# Substitutions in a minibinder against a Bacillota ABM domain protein

The binder covered a mixed surface on its target, an ABM domain-containing protein from Bacillota. Strands supplied aromatic and aliphatic side chains to the site, while helices and loops added further hydrophobic groups and several charges. The structures were modeled and the outcomes computed, so every effect on binding is a prediction rather than a measurement.

Target sequence: MAKTAWIFSYKLRKNVTKEEFIECTQKLHDEVISKAKGFLSWEHYLQDQTWTDFVLWETEEDAKNATTVGQGKEVTEKFYACIQMQTCRALISQLVKQY

Starting binder, 83 residues: NPKVEMLYRIIKALLLEFERTKEERLIPEFERYAKEALDEAEKLDEPSAREAVGYFGAVIRRFGLAVERYEIRKAKREGRLPQ

Backbone model:
């Protein structure tokens, strides 16, 4: 099923509420990410102040192509404006087995 | 802010050059300018800093994914990971 994941961990900027960040994510999802070829799902996880996202794609190629789909768009910039980018860590991982 | 705009253009150019050439020397250069860009953005008032971080964040994320993909391909070529 899911073949490749973007995995991000990060902290939000101090003046950003959880509700505001979810709204920014919703807009980026609805306007850009969900329309990209191969998009499967986007999950937010939170422990304390650290967010971890799993964004799943049908194939590695779809995940690669999707890195540019939101470039220059306001919804993308508004999403990243919420994040302390110095704390952001990114992985790209392929699905090995789903039980 | 002209310094913030200049730094944005530099990291964007380094990103595009790295995606094209895969030259490892660009990794520390990008990281240095990206840190400078984020540091410079934090000198602005909060609305302006937040806006600048939005522009930088998209570039920084794209670079991180490009480096991750490069490192995986290199490891496969060198026999440290299976095909």
């Amino acid at each position: 099923m899911a073949k490749t994941a973007w995995i991000f961990s990060y902290k939000l900027r101090k003046n950003v509420t959880k509700e505001e960040f979810i709204e920014c994510t919703q807009k980026l999802h609805d306007e850009v990410i969900s329309k990209a070829k191969g998009f499967l799902s986007w999950e937010h996880y939170l422990q304390d102040q650290t967010w971890t996202d799993f964004v799943l794609w049908e194939t590695e190629e779809d995940a690669k192509n999707a890195t540019t789909v939101g470039q220059g768009k306001e919804v993308t910039e508004k999403f990243y404006a919420c994040i302390q980018m110095q704390t952001c860590r990114a992985l790209i991982s392929q699905l090995v087995k789903q039980y | 802010n002209p310094k913030v705009e200049m730094l944005y253009r530099i990291i964007k150019a380094l990103l595009l050059e790295f995606e094209r050439t895969k030259e490892e020397r660009l990794i520390p250069e990008f990281e240095r300018y990206a840190k400078e860009a984020l540091d410079e953005a934090e000198k602005l008032d909060e609305p302006s800093a937040r806006e600048a971080v939005g522009y930088f964040g998209a570039v920084i994320r794209r670079f991180g994914l490009a480096v991750e993909r490069y490192e995986i391909r290199k490891a496969k070529r060198e026999g440290r990971l299976p095909q």

The binder's helix 3 made most of the starting contacts, lying against target Trp6, Phe8, Tyr80 and Ile92, among others. Its helix 2 reached target loop residues Arg13, Met85 and Gln86. Each variant was made from the running best, initially the starting design, and compared with it.

## G54N/R62N

In binder helix 3, Gly54 grazed target Glu77, Tyr80 and Ala81, while Arg62 lay against target Thr68 and hydrogen-bonded to Gln71. With asparagine at both positions, computed binding went down sharply. The variant could not be placed reliably on the target. Crowding at position 54 or the loss of arginine's reach could be responsible, but the two substitutions were not separated.

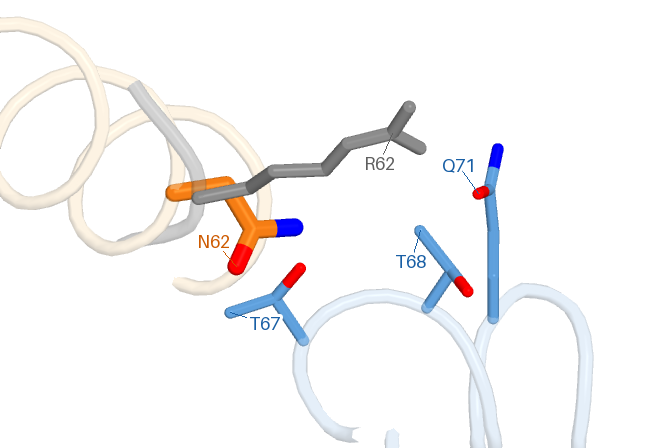
R62N overlaid on the earlier pose, with the old side chain gray, the new one orange, and target Thr67, Thr68 and Gln71 blue. These views use one predicted model apiece and draw its polar contacts as dashes; the text counts only contacts that most of the models share.

## G64Q

Binder Gly64, in helix 3, had no consistent contact with the target. The glutamine variant was predicted to bind far better and became the running best. Gln64 hydrogen-bonded to the backbone of target Cys88 and rested against Cys88 and Ala90. Binder Glu68 gained contact with target Ala90 and a hydrogen bond to the Ile92 backbone, and binder Lys76 formed a salt bridge with target Glu60. Glutamine probably bridged an empty gap, and replacing a flexible glycine may also have steadied the helix.

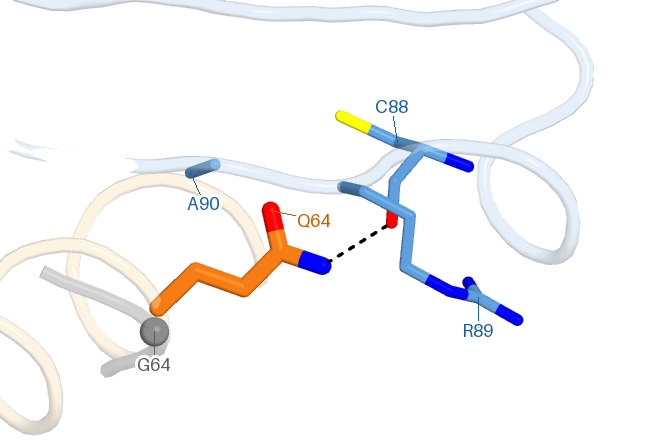
G64Q beside target Cys88, Arg89 and Ala90.

## R61W/R62H

Binder Arg61 touched target Phe8 and Tyr80 and hydrogen-bonded to the latter, while its neighbour Arg62 engaged target Thr68 and Gln71. The double substitution came out far behind in the prediction. Trp61 met target Trp6, Phe8, Thr67 and Tyr80, but His62 only brushed Thr67 and Thr68. Binder Gln64 and Glu68 also lost some of their recently gained contacts, suggesting that the new rings disturbed how the helix sat.

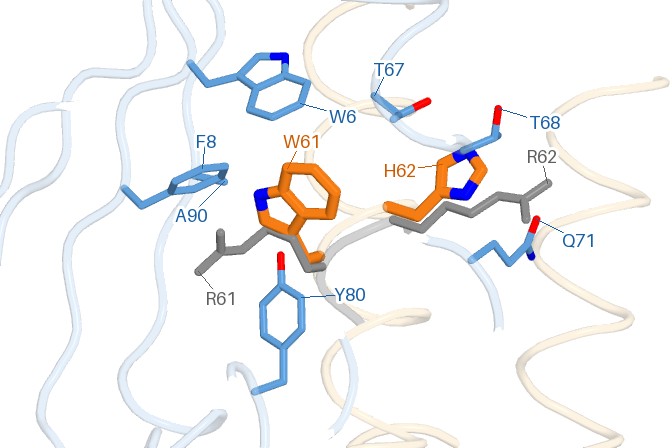
R61W/R62H among target Trp6, Phe8, Thr67, Thr68, Gln71 and Tyr80.

## A58L/R62K

In helix 3, binder Ala58 rested on target Tyr80, and binder Arg62 still reached target Thr68 and Gln71. Predicted affinity was essentially unchanged, and the pair was not carried forward. Leu58 spread across target Gln71, Thr76 and Tyr80, while Lys62 kept the Gln71 hydrogen bond but lost Thr68. A gain at one position may have offset a loss at the other.

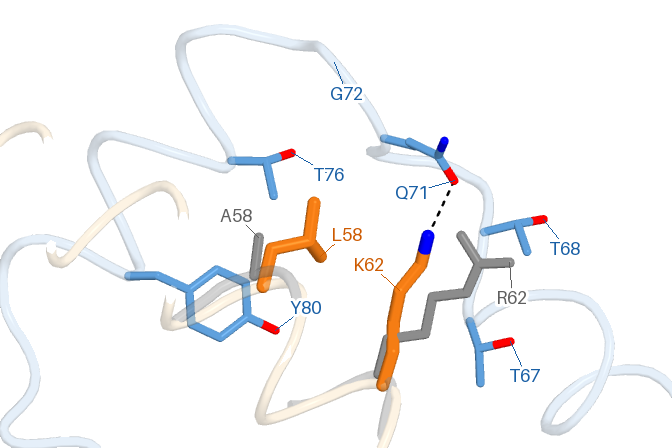
A58L/R62K with target Thr68, Gln71, Thr76 and Tyr80.

## L65D

Binder Leu65 projected from helix 3 into a patch formed by target Trp6, Phe8, Thr67 and Ile92. Aspartate here was expected to hurt binding severely. No dependable bound arrangement emerged. The likely reason is the cost of stripping water from a carboxylate to set it among mostly nonpolar side chains.

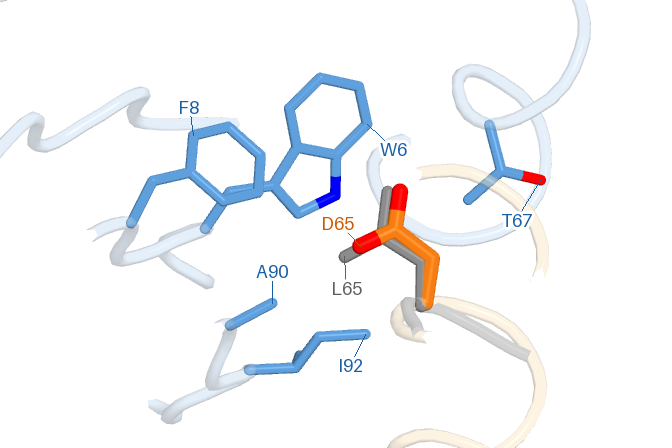
L65D overlaid on the earlier pose, near target Trp6, Phe8, Thr67 and Ile92.

## L65V

Valine replaced the same binder leucine, which spanned target Trp6, Phe8, Thr67 and Ile92. Predicted affinity fell. Val65 kept Thr67 and Ile92 but lost both aromatic rings, and contacts shifted elsewhere along the helix, with binder Glu68 losing its hydrogen bond to the target backbone. Valine is hydrophobic but one carbon shorter, and probably could not fill the patch.

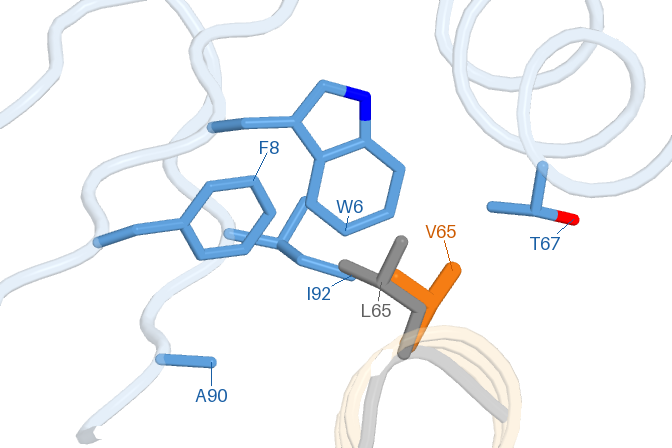
L65V facing target Trp6, Phe8, Thr67 and Ile92.

## E42A

Glu42, in binder helix 2, formed a salt bridge with target Arg13. The alanine variant was predicted to bind far worse, and its position on the target was uncertain. A methyl group cannot pair with arginine, so the result suggests that this salt bridge helped anchor helix 2.

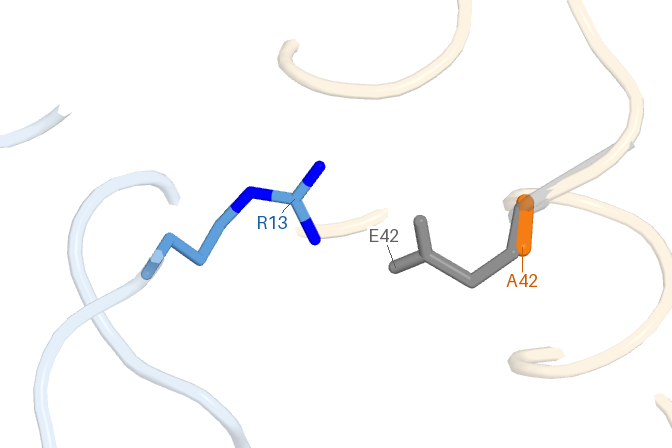
E42A overlaid on the earlier pose, next to target Arg13.

## V59I

Binder Val59, in helix 3, made only glancing contact with target Gln71. With isoleucine, computed binding stayed about level, and the running best was retained. Ile59 found no lasting partner, and binder Gln64 lost its packing against target Cys88. Position 59 seemed too peripheral for an extra carbon to matter.

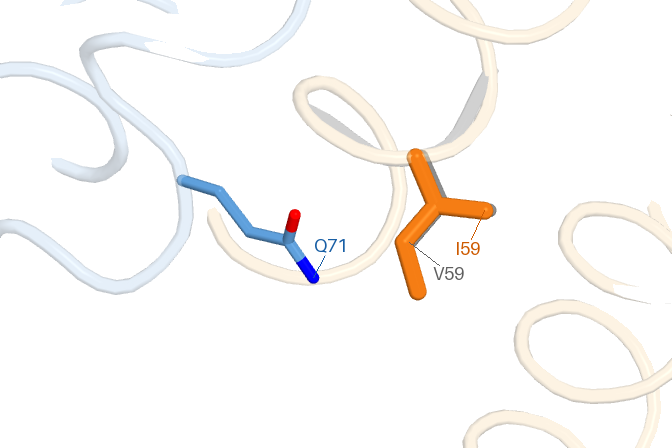
V59I near target Gln71.

## L65Y

Tyrosine took the place of binder Leu65 against target Trp6, Phe8, Thr67 and Ile92. Predicted affinity fell steeply. Tyr65 lost Phe8 while keeping the other partners, and binder Gln64, Glu68 and Ile72 lost packing against target Cys88, Ala90 and Ile92, respectively. The long, flat side chain may have pushed this stretch of helix out of position.

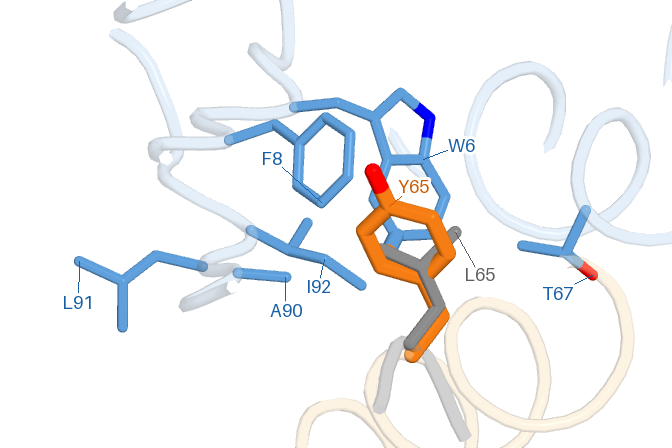
L65Y among target Trp6, Phe8, Thr67, Ala90 and Ile92.

## R73D

Binder Arg73, late in helix 3, had no stable target contact in the running best, although it had sat near the like-charged target Lys64 in the starting design. Aspartate came out ahead in the prediction and joined G64Q in the running best. Asp73 formed a salt bridge with that lysine. This attraction apparently outweighed two accompanying changes: binder Lys76 now lay close to the same positive charge, and binder Arg62 lost its hydrogen bond to target Gln71.

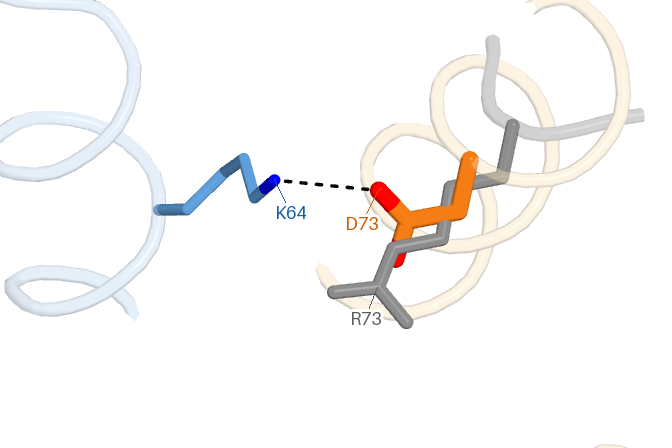
R73D beside target Lys64.

## L65F

In the new running best, binder Leu65 still contacted target Trp6, Phe8, Thr67 and Ile92. Phenylalanine sent computed binding down by a wide margin. Like tyrosine, it missed target Phe8. Binder Glu68 lost its contact with target Ala90 and its hydrogen bond to Ile92, although binder Arg69 gained one to target Thr67. Since both aromatics fared poorly, ring shape was a likelier problem than tyrosine's hydroxyl.

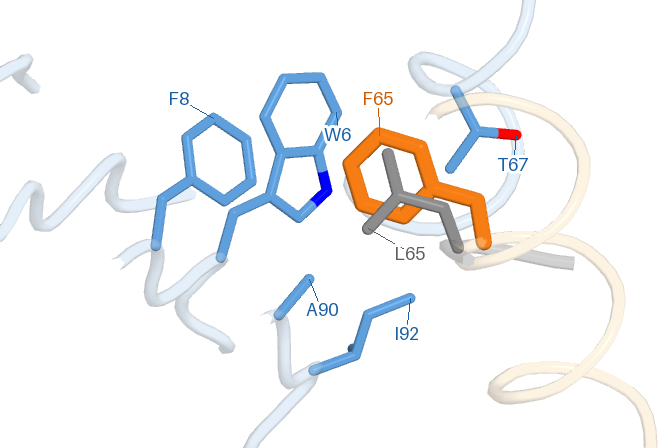
L65F with target Trp6, Phe8, Thr67, Ala90 and Ile92.

## R50E/G54H

Early in helix 3, binder Arg50 made a salt bridge with target Glu20 and touched Ala81, while binder Gly54 skimmed target Glu77, Tyr80 and Ala81. The variant was predicted to bind much worse and yielded no trustworthy complex. Glutamate could repel target Glu20, and histidine might not fit where glycine had. Either could account for the result.

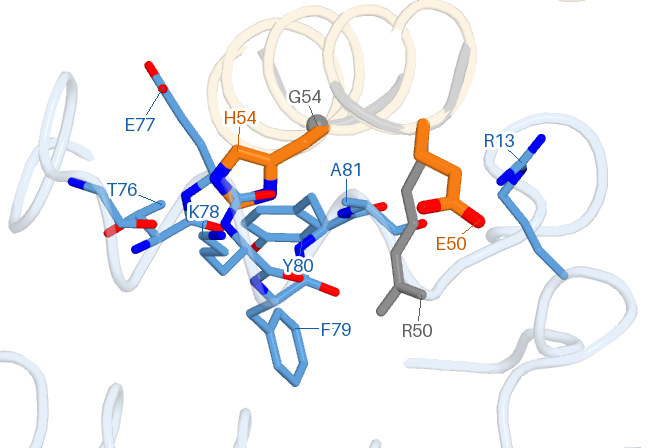
R50E/G54H overlaid on the earlier pose, near target Arg13, Glu77, Tyr80 and Ala81.

## E42D

This substitution shortened binder Glu42, a salt-bridge partner of target Arg13, while preserving its charge. It was expected to hurt binding. Asp42 still paired with Arg13, and binder Arg69 came close to the like charge of target Lys64. The shorter side chain may have made the bridge with poorer geometry, though the contacts did not establish this.

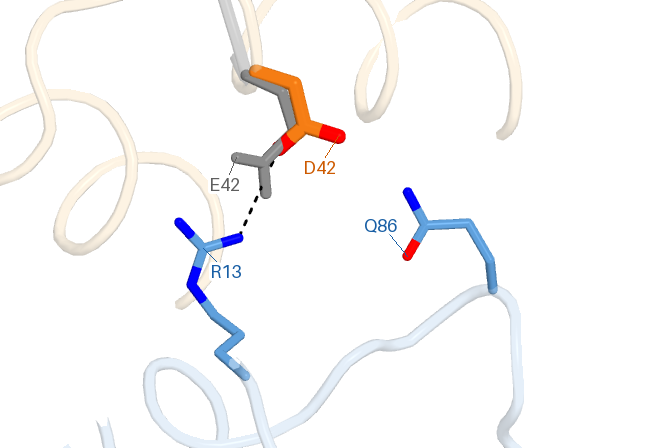
E42D with target Arg13 and Gln86.

## A58Q/L65N

Binder Ala58 lightly touched target Gln71, Thr76 and Tyr80, and binder Leu65 occupied its patch by target Trp6 and Phe8. With amides at both positions, the variant came out far behind in the prediction, and no binding mode could be assigned with confidence. A polar group at position 65 is a plausible cause given the aspartate result, but A58Q may have contributed.

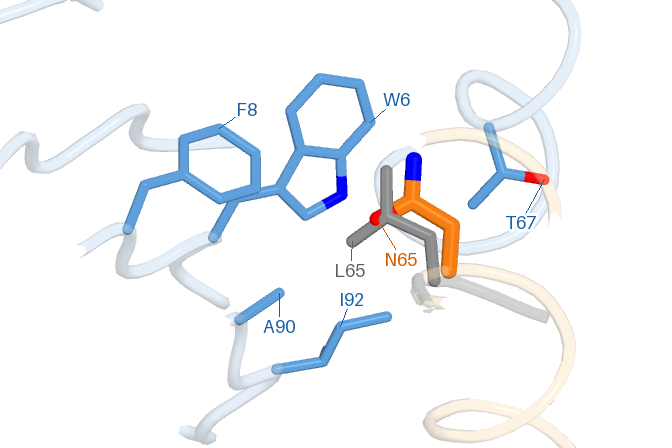
L65N overlaid on the earlier pose, facing target Trp6, Phe8, Thr67 and Ile92.

## A49L

Binder Ala49, in helix 3, lay just within reach of target Arg13. Computed binding went down with leucine. Leu49 still only grazed the arginine, and binder Glu46 lost its salt bridge to it. The added bulk probably disturbed that charge pair without supplying useful packing.

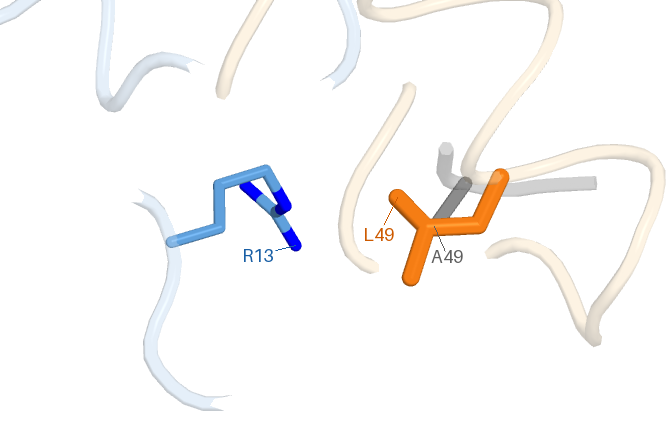
A49L next to target Arg13.

## L38W

Leu38, in binder helix 2, sat against target loop residues Met85 and Gln86. The tryptophan variant was predicted to bind far worse. Trp38 kept both partners, added target Gln84 and hydrogen-bonded to Gln86, while binder Arg61 regained a hydrogen bond to target Tyr80. These added contacts did not explain the decline.

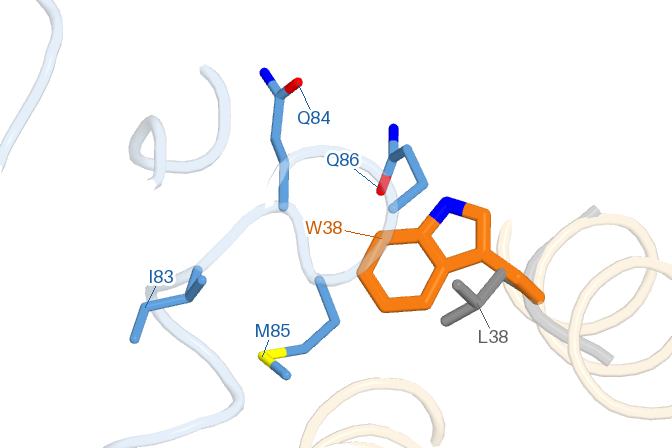
L38W alongside target Ile83, Gln84, Met85 and Gln86.

## R61A/R69F

In helix 3, binder Arg61 lay against target Phe8, Tyr80 and Cys88, and binder Arg69 against target Lys64. Predicted affinity rose, and both substitutions entered the running best. Ala61 still touched Phe8 and Tyr80, while Phe69 covered target Ala63, Lys64, Thr67 and Ile92. Among other shifts, binder Ala58 settled onto target Tyr80 and binder Arg62 recovered its hydrogen bond to target Gln71, while binder Gln64 lost contact with target Ala90. Broader nonpolar packing and less positive charge near the lysine may have helped, but neither substitution was tested alone.

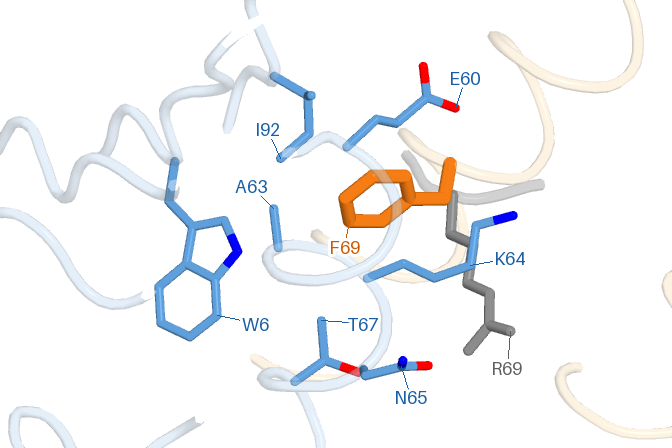
R69F among target Ala63, Lys64, Thr67 and Ile92.

## G64Q/R73D/R61A/R69F and what the target wants

The best design overall carried these four substitutions. It was predicted to bind far better than the start, with a confidently modeled interface.

Final sequence: NPKVEMLYRIIKALLLEFERTKEERLIPEFERYAKEALDEAEKLDEPSAREAVGYFGAVIARFQLAVEFYEIDKAKREGRLPQ

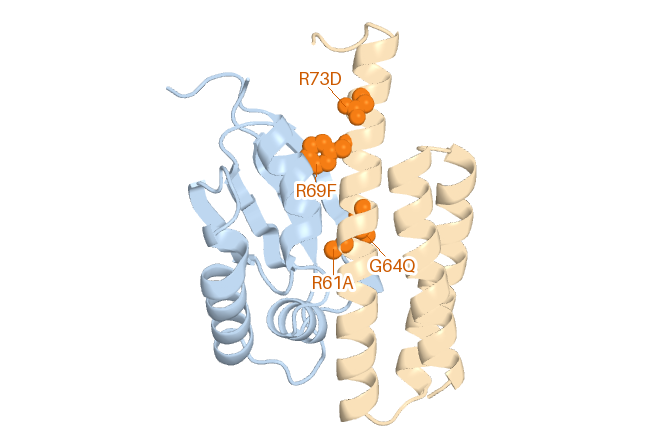
The final complex, with the target pale blue, the binder pale orange, and side chains that differ from the start as orange spheres.

The predictions favored a closely fitted nonpolar centre on binder helix 3. Leucine at position 65 suited target Trp6, Phe8, Thr67 and Ile92 better than any replacement tried. Nearby, they favored glutamine at 64 to reach the target backbone, and a small alanine at 61 together with an aromatic phenylalanine at 69.

Around that centre, the predictions favored complementary charges: aspartate at binder position 73 for target Lys64, and the full length of glutamate at 42 for target Arg13. The best design also kept binder Arg50 opposite target Glu20, a long hydrogen-bond donor at 62 and glycine at 54, although these positions were varied only in pairs.

The predictions argued against shorter, polar or aromatic side chains at binder position 65, removing or shortening the acid at 42, and extra bulk such as tryptophan at 38 or leucine at 49.